# Nanobody mutations against a ketosteroid isomerase-like protein

The target is a ketosteroid isomerase-like protein from Amycolatopsis, possibly a single domain of it: MTANLEIDLENPDLTADPEIQNEVFMRAFNSGDGNIFNRLYREDAISNLSGGPLRGEERKQFIVDFIAKKPHLKSTVRSAWVAGDVSLVIVDFDLEVETEPGKRVTLHGSCTDVMRRGDDGKWAMVIDRPIADDMPQA

The starting nanobody binder, numbered sequentially rather than by an antibody scheme, is: QVQLQESGGGLVQAGGSLRLSCAASGSTISEYPVGWYRQAPGKQREFVAISKRRGTKYAGSVKGRFTISRDNAKNTVYLQMNSLEPEDTAVYYCNVATFVGPYWGQGTQVTVSA

Folding the sequences together gives this model.
């Protein structure tokens, strides 16, 4: 039911609705522009992408470099909870990523995402922690 | 980010045993799939064993002889290799799968003499 959702990626709002959150996340991720994707995140956000937390400028630059390789993400909401200004969502994902020039593989896994409503009423990512189920497959 | 260092390789007679270690630094690997692969001279790298959240899996050629295990307090994954055969001779690599890609160690040589 989100196929026709109008999304403003310039000034994004993840909202409290996990299906809208998931759709916004996928569109920003699949835009191929890490600066667009980084707009989903709070300034104090922590991304646990490669075994430890990334923060601040290091996190932003890491994401820019990764998204520039044009990965493709498909995700589905597994579970979601909202308590006041905080949301926790678990998604199952399939990620197609380039591991070497000209070689793409698919990674399956789940991600725990924590979002927070800010003073402007908009929701943004504050913690994410993707975990692979297995080695990537060709 | 994560760096992997294999150790424990060496020369052993057929029928012998070795225990390989894969020590991780820079990041905790306890929640990620970690696998062992090997590459003999002139051959492609091949799967040996993997430890993942839903259990372990082994290549058919090593099942029953090799055992993968973890020591999360030491951030280390092990490969216990028993009943070694000359065909097990290879460089053994560990590999961790993260969201942003796989990370490989530099490898440790295992040589099994007849």
């Amino acid at each position: 039911m989100t196929a026709n959702l109008e999304i403003d990626l310039e000034n994004p709002d993840l909202t409290a609705d996990p299906e809208i959150q998931n759709e916004v996340f996928m569109r920003a991720f699949n835009s191929g522009d890490g600066n667009i994707f980084n707009r989903l995140y709070r300034e104090d956000a922590i991304s646990n992408l490669s075994g430890g937390p990334l923060r601040g400028e290091e996190r932003k630059q890491f994401i820019v470099d990764f998204i520039a390789k044009k990965p493709h993400l498909k995700s589905t909401v597994r579970s979601a909870w909202v308590a006041g200004d905080v949301s926790l969502v678990i998604v199952d994902f399939d990620l197609e990523v380039e591991t070497e020039p000209g070689k793409r593989v698919t990674l399956h896994g789940s991600c725990t995402d924590v979002m927070r409503r800010g003073d402007d009423g908009k929701w943004a990512m504050v913690i994410d922690r993707p975990i692979a189920d297995d080695m990537p497959q060709a | 980010q994560v760096q992997l260092q294999e150790s424990g390789g060496g020369l052993v007679q057929a029928g012998g045993s070795l225990r390989l270690s894969c020590a991780a630094s820079g990041s905790t690997i306890s929640e990620y799939p970690v696998g062992w692969y090997r590459q003999a001279p002139g051959k492609q790298r091949e799967f040996v064993a993997i430890s993942k959240r839903r259990g372990t899996k082994y290549a058919g050629s090593v099942k029953g002889r090799f055992t993968i295990s973890r020591d999360n307090a030491k951030n280390t994954v092990y490969l216990q290799m028993n009943s070694l055969e000359p065909e097990d001779t290879a460089v053994y690599y560990c590999n961790v799968a993260t969201f942003v890609g796989p990370y490989w160690g530099q490898g440790t040589q295992v040589t099994v003499s007849a």

All structures and binding effects here are computed predictions, not experimental findings.

## P33 to G, G35 to W and V100 to F

What happens when the binder takes P to G at position 33, G to W at 35 and V to F at 100?

The modelled interface deteriorates sharply, and no reliable pose emerges. In the starting design, P33 in CDR1 rests against the target's A132 and D134, G35 grazes its M135, and V100 in CDR3 meets its L49, S50, F62 and F66. The larger side chains may not fit, or glycine may loosen CDR1; this variant cannot separate these possibilities.

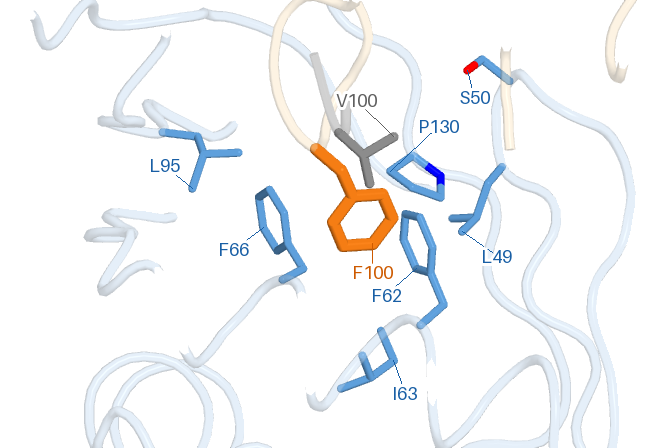
V to F at position 100 near target L49, S50, F62 and F66, with the old side chain gray, the new one orange and target residues blue. Dashes in these pictures mark polar contacts in a single prediction; the discussion ignores those that don't recur across predictions.

## P33 to I, V100 to M and P102 to S

How does the binder fare with P to I at position 33, V to M at 100 and P to S at 102?

The predicted effect is strongly negative, with no dependable placement on the target. Binder P33 and V100 both contact the target, while P102 has no steady partner. Removing the prolines could relax the loops, but the longer methionine might also be responsible.

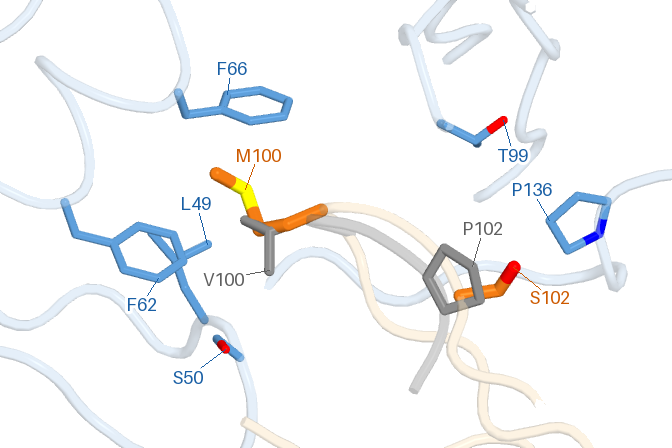
V to M at position 100 and P to S at 102, with target L49, F62, F66, T99 and P136.

## E31 to V

What does E to V at position 31, in CDR1, do?

The modelled interface deteriorates. The glutamate only brushes the target's R129 and I131, whereas valine settles against I131, and binder P102 gains contact with target P136. Losing a negative charge near R129 may cost more than this hydrophobic contact returns.

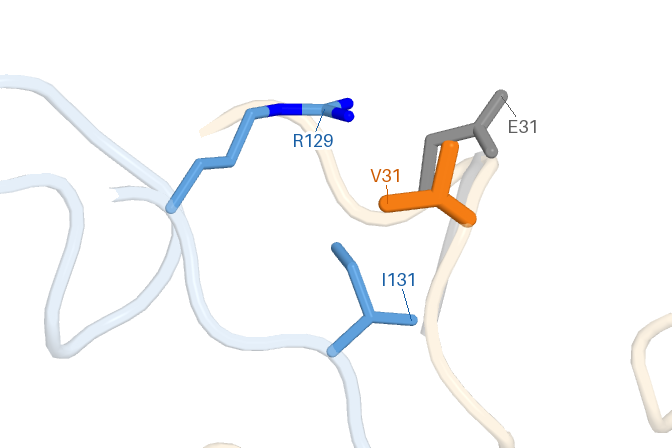
E to V at position 31 beside target R129 and I131.

## I50 to Y, A97 to S and T98 to N

What comes of combining I to Y at position 50, A to S at 97 and T to N at 98?

This variant has a large negative predicted effect and no trustworthy pose. Binder I50 in CDR2 and A97 in CDR3 normally lie against the target's M135, and T98 against its S50. Added bulk and polarity around the hydrophobic methionine are a plausible cause, though no mutation is tested alone.

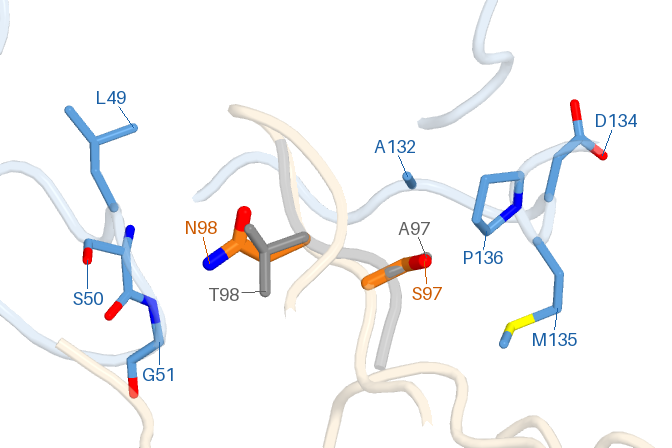
A to S at position 97 and T to N at 98, with target S50, G51 and M135.

## S27 to N

How does S to N at position 27 affect the complex?

The modelled interface deteriorates severely, leaving the pose uncertain. This CDR1 serine hydrogen bonds to the backbone of target S50 and touches G51. Asparagine can also form hydrogen bonds, but its longer amide side chain may not fit so close to that loop.

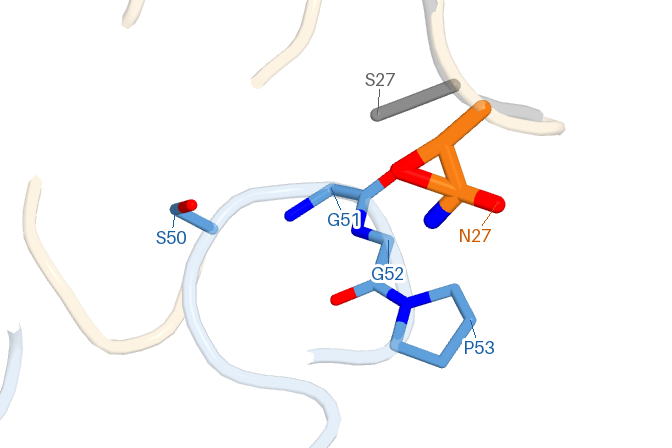
S to N at position 27 beside target S50, G51, G52 and P53.

## P33 to L, N95 to S and V100 to I

What follows from P to L at position 33, N to S at 95 and V to I at 100?

The predicted effect is negative. Binder L33 spreads along the target from A132 to M135, but S95 in CDR3 retains only a trace of asparagine's contact with M135, and I100 loses target L49. Binder Y37 and R45 reach the target's tail, while Q1 loses its hydrogen bond to target S50 and K52 eases away from D134. The gains apparently fail to cover the losses, and the starting design remains the working design.

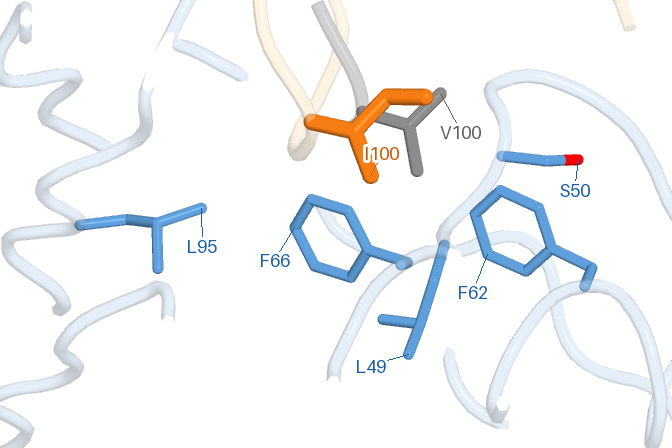
V to I at position 100 among target L49, S50, F62 and F66.

## R53 to K

Does R to K at position 53, in CDR2, make a difference?

The modelled interface is about as good as before, and the mutation is not kept. Arginine forms a salt bridge with target D133, whereas lysine finds no steady partner. A backbone hydrogen bond between binder F99 and target L49 also disappears, so neither interaction seems essential here.

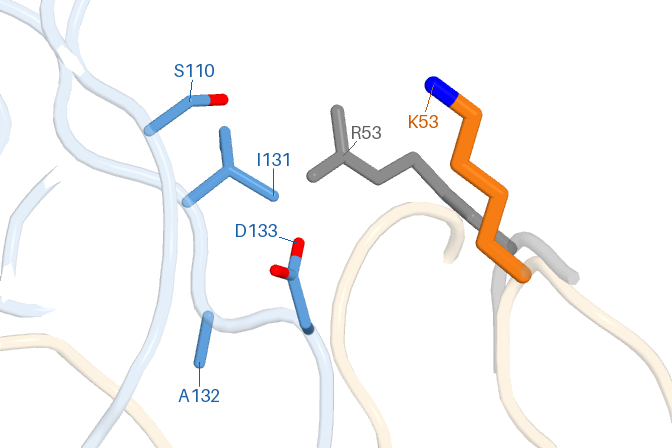
R to K at position 53 near target I131, A132 and D133.

## Y103 to P

What is the result of Y to P at position 103, at the end of CDR3?

The modelled interface improves, and this variant becomes the working design. Tyrosine lies against target S50, while proline makes no lasting contact. Elsewhere, binder V100 gains a backbone hydrogen bond with target L49, T98 meets G51 and Y37 meets M135, although Q1 loses its hydrogen bond and R53 its salt bridge. The benefit is probably indirect, with proline restricting CDR3 to a shape that fits well.

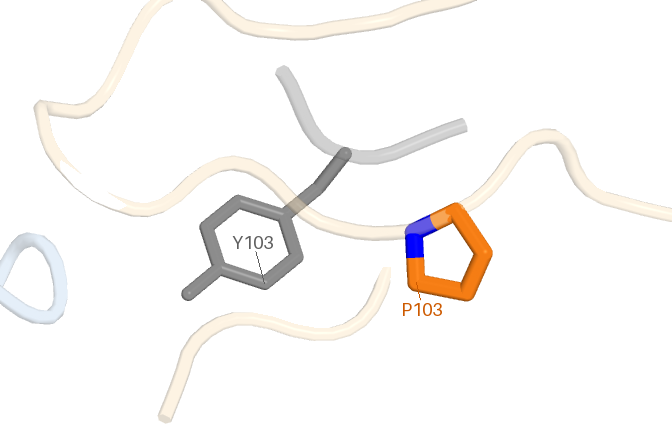
Y to P at position 103, with the old binder laid onto the new pose and no target residue close enough to draw.

## N95 to L, V96 to G and F99 to L

How does CDR3 respond to N to L at position 95, V to G at 96 and F to L at 99?

Together they have a negative predicted effect. Binder F99 sits among the target's F29, L49, F66, F93, L95 and P130, and leucine keeps only L49. Binder positions 95 and 96 now merely skim target M135, and S27 and Y32 lose hydrogen bonds to target G51, although T28 gains one. An underfilled hydrophobic pocket is a likely explanation, but the other mutations may contribute.

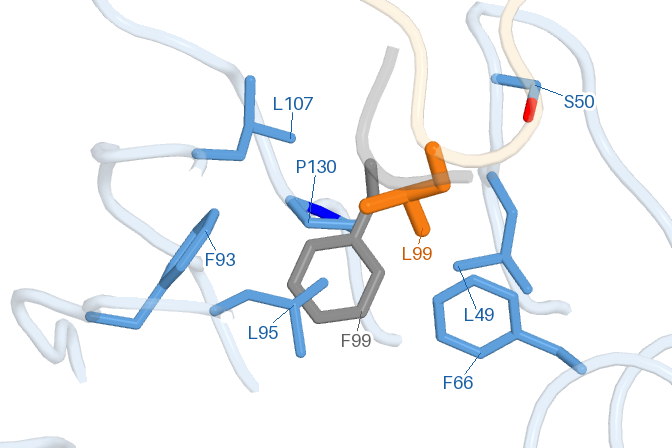
F to L at position 99 amid target L49, F66, F93, L95 and P130.

## S27 to T, R54 to N and T98 to I

Where do S to T at position 27, R to N at 54 and T to I at 98 leave the binder?

The predicted effect is positive, and all three enter the working design. Binder T27 keeps serine's hydrogen bond to the backbone of target G51 but drops the one to G52. Binder I98 touches G51 as threonine does, and position 54 in CDR2 has no steady contact either way. With binder N95 leaving target M135 and V100 losing its bond to L49, the contacts do not explain the gain, and no single mutation can be credited.

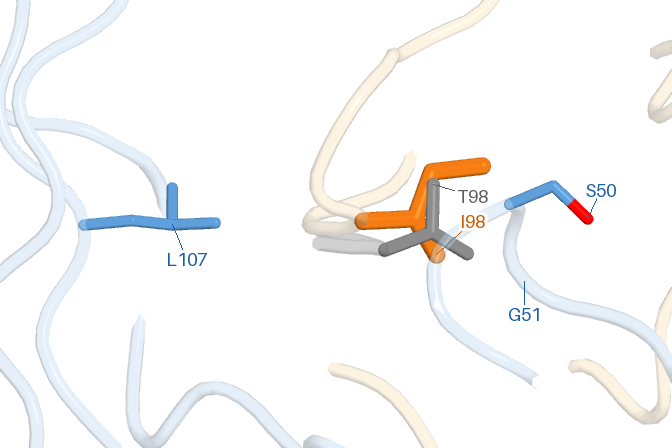
T to I at position 98 near target S50, G51 and L107.

## Y32 to H, I50 to P and K52 to F

What do Y to H at position 32, I to P at 50 and K to F at 52 bring?

The modelled interface deteriorates. Binder Y32 in CDR1 lies against target G51 and I131, which histidine hardly reaches. In CDR2, proline gives up isoleucine's contact with target M135, and phenylalanine cannot replace lysine's salt bridge to D134. Binder R45 and W104 pick up target E100, seemingly too little to compensate.

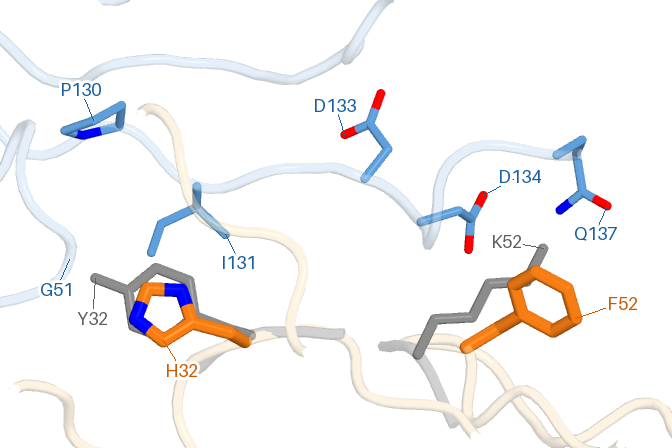
Y to H at position 32 and K to F at 52, with target G51, I131 and D134.

## T27 to S, A97 to V and V100 to S

What is the net effect of T to S at position 27, A to V at 97 and V to S at 100?

The predicted effect is roughly neutral, so the working design stands. Binder S27 preserves the hydrogen bond to target G51, and V97 trades target M135 for A132 and P136. Binder S100 stays against target F62 and F66 while adding hydrogen bonds to the L49 backbone. Near target M135, binder F47 replaces Y37. Gains and losses may be cancelling.

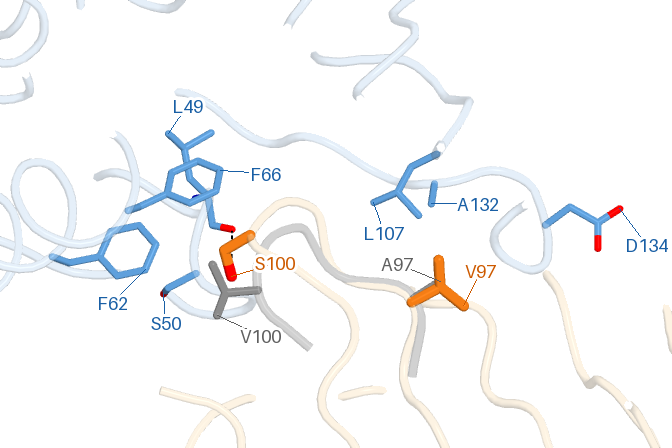
V to S at position 100 and A to V at 97, with target L49, F62, F66 and A132.

## Y32 to L

What happens with Y to L at position 32?

A large negative effect is predicted, and the binder has no convincing pose. Tyrosine spans target G51 and I131 and hydrogen bonds to the G51 backbone. Leucine lacks both the flat ring and the hydroxyl, which suggests that hydrophobicity alone is insufficient here.

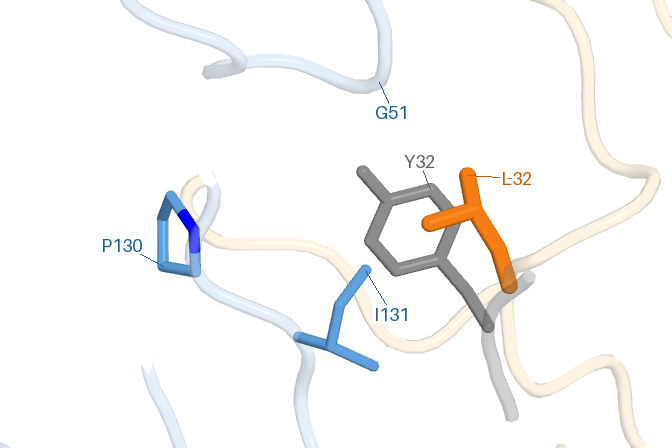
Y to L at position 32 near target G51, P130 and I131.

## V100 to S

What does V to S at position 100 do on its own?

The modelled interface improves, and the working design takes up the serine. Like valine, it touches target F62 and F66, but it also bonds to the L49 backbone through both its main chain and its hydroxyl. Binder P33 and N95 gain target M135, and R45 forms a salt bridge with target E100. A small polar side chain seems to suit this spot, and the accompanying mutations at 27 and 97 probably masked that benefit earlier.

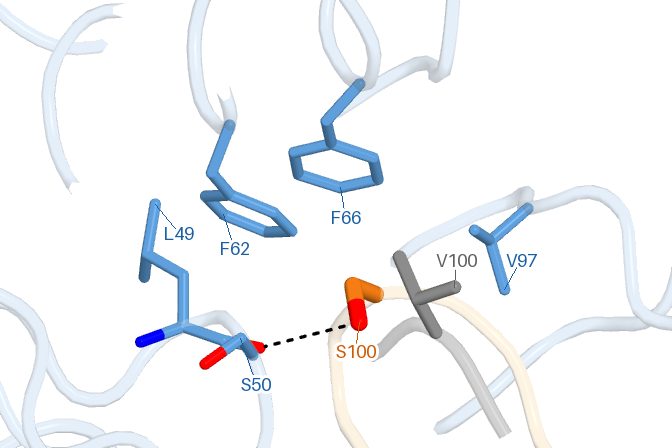
V to S at position 100 beside target L49, F62 and F66.

## S100 to P

How does S to P at position 100 turn out?

The predicted effect is heavily negative, and the pose shifts. Proline still touches target F62 and F66, but a backbone hydrogen bond to S50 replaces the bonds to L49. Binder Y32 also loses target G51, and P33 loses A132. Proline has neither a hydroxyl nor a backbone NH, and its rigid ring may redirect the loop.

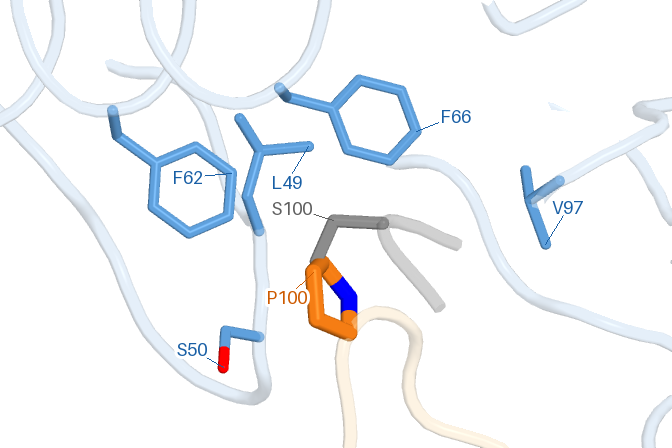
S to P at position 100 with target L49, S50, F62 and F66.

## A97 to Y

What comes of A to Y at position 97?

The modelled interface deteriorates. Alanine touches only target M135, while tyrosine extends along A132 to M135. Despite new contacts from binder Y37, K52 and P102, binder P33 loses target A132, D134 and M135. The ring appears to displace CDR1 from a stretch it already covers.

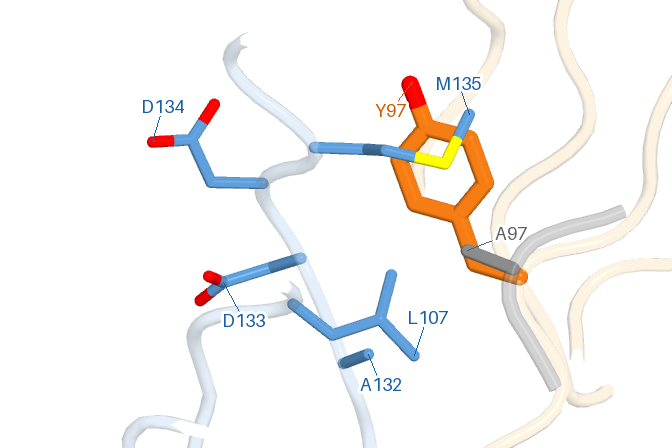
A to Y at position 97 alongside target A132, D133, D134 and M135.

## F99 to G

What does F to G at position 99 mean for the binder?

The modelled interface deteriorates drastically, and no credible pose remains. Glycine removes the ring that sits among target F29, L49, F66, F93, L95 and P130, and it makes CDR3 more flexible. Together with the leucine variant, this points to binder F99 as a main anchor.

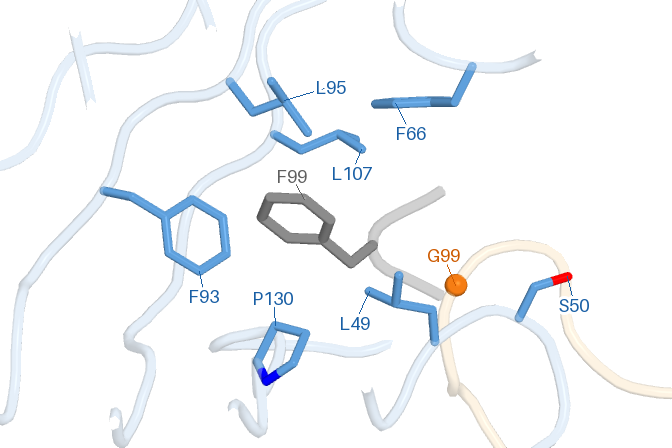
F to G at position 99 amid target L49, F66, F93, L95 and P130.

## What this target wants from a binder

The best design carries S to T at position 27, R to N at 54, T to I at 98, V to S at 100 and Y to P at 103. Its modelled interface is confidently predicted and much improved over the start.

Its sequence is: QVQLQESGGGLVQAGGSLRLSCAASGTTISEYPVGWYRQAPGKQREFVAISKRNGTKYAGSVKGRFTISRDNAKNTVYLQMNSLEPEDTAVYYCNVAIFSGPPWGQGTQVTVSA

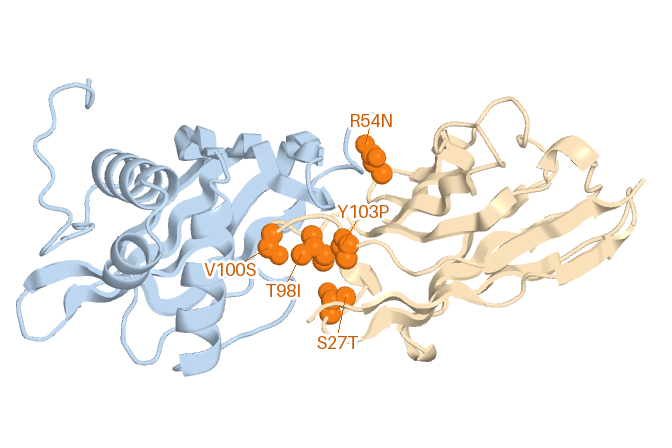
The whole final complex, with the target pale blue, the binder pale orange and side chains that differ from the start as orange spheres.

The predictions favor phenylalanine at binder position 99 to fill the target's hydrophobic pocket, with serine at 100 to hydrogen bond to the target's L49 backbone. Proline at binder position 103 seems to help by shaping CDR3. Along the target's loop at G51, they favor a short hydroxyl side chain at binder position 27 and tyrosine at 32.

Around target M135, the preferred arrangement keeps binder P33, Y37, I50, N95 and a small A97, although several of these are changed only in combination. Charges are complementary in the final model: binder E31 pairs with target R129, binder K52 and K57 with target D134, and binder R45 with target E100.

The predictions argue against asparagine at binder position 27, valine at 31, leucine at 32, tyrosine at 97, glycine at 99 and proline at 100. Extra contact at one position is a poor guide when it costs a useful charge or pushes a neighbor off the target.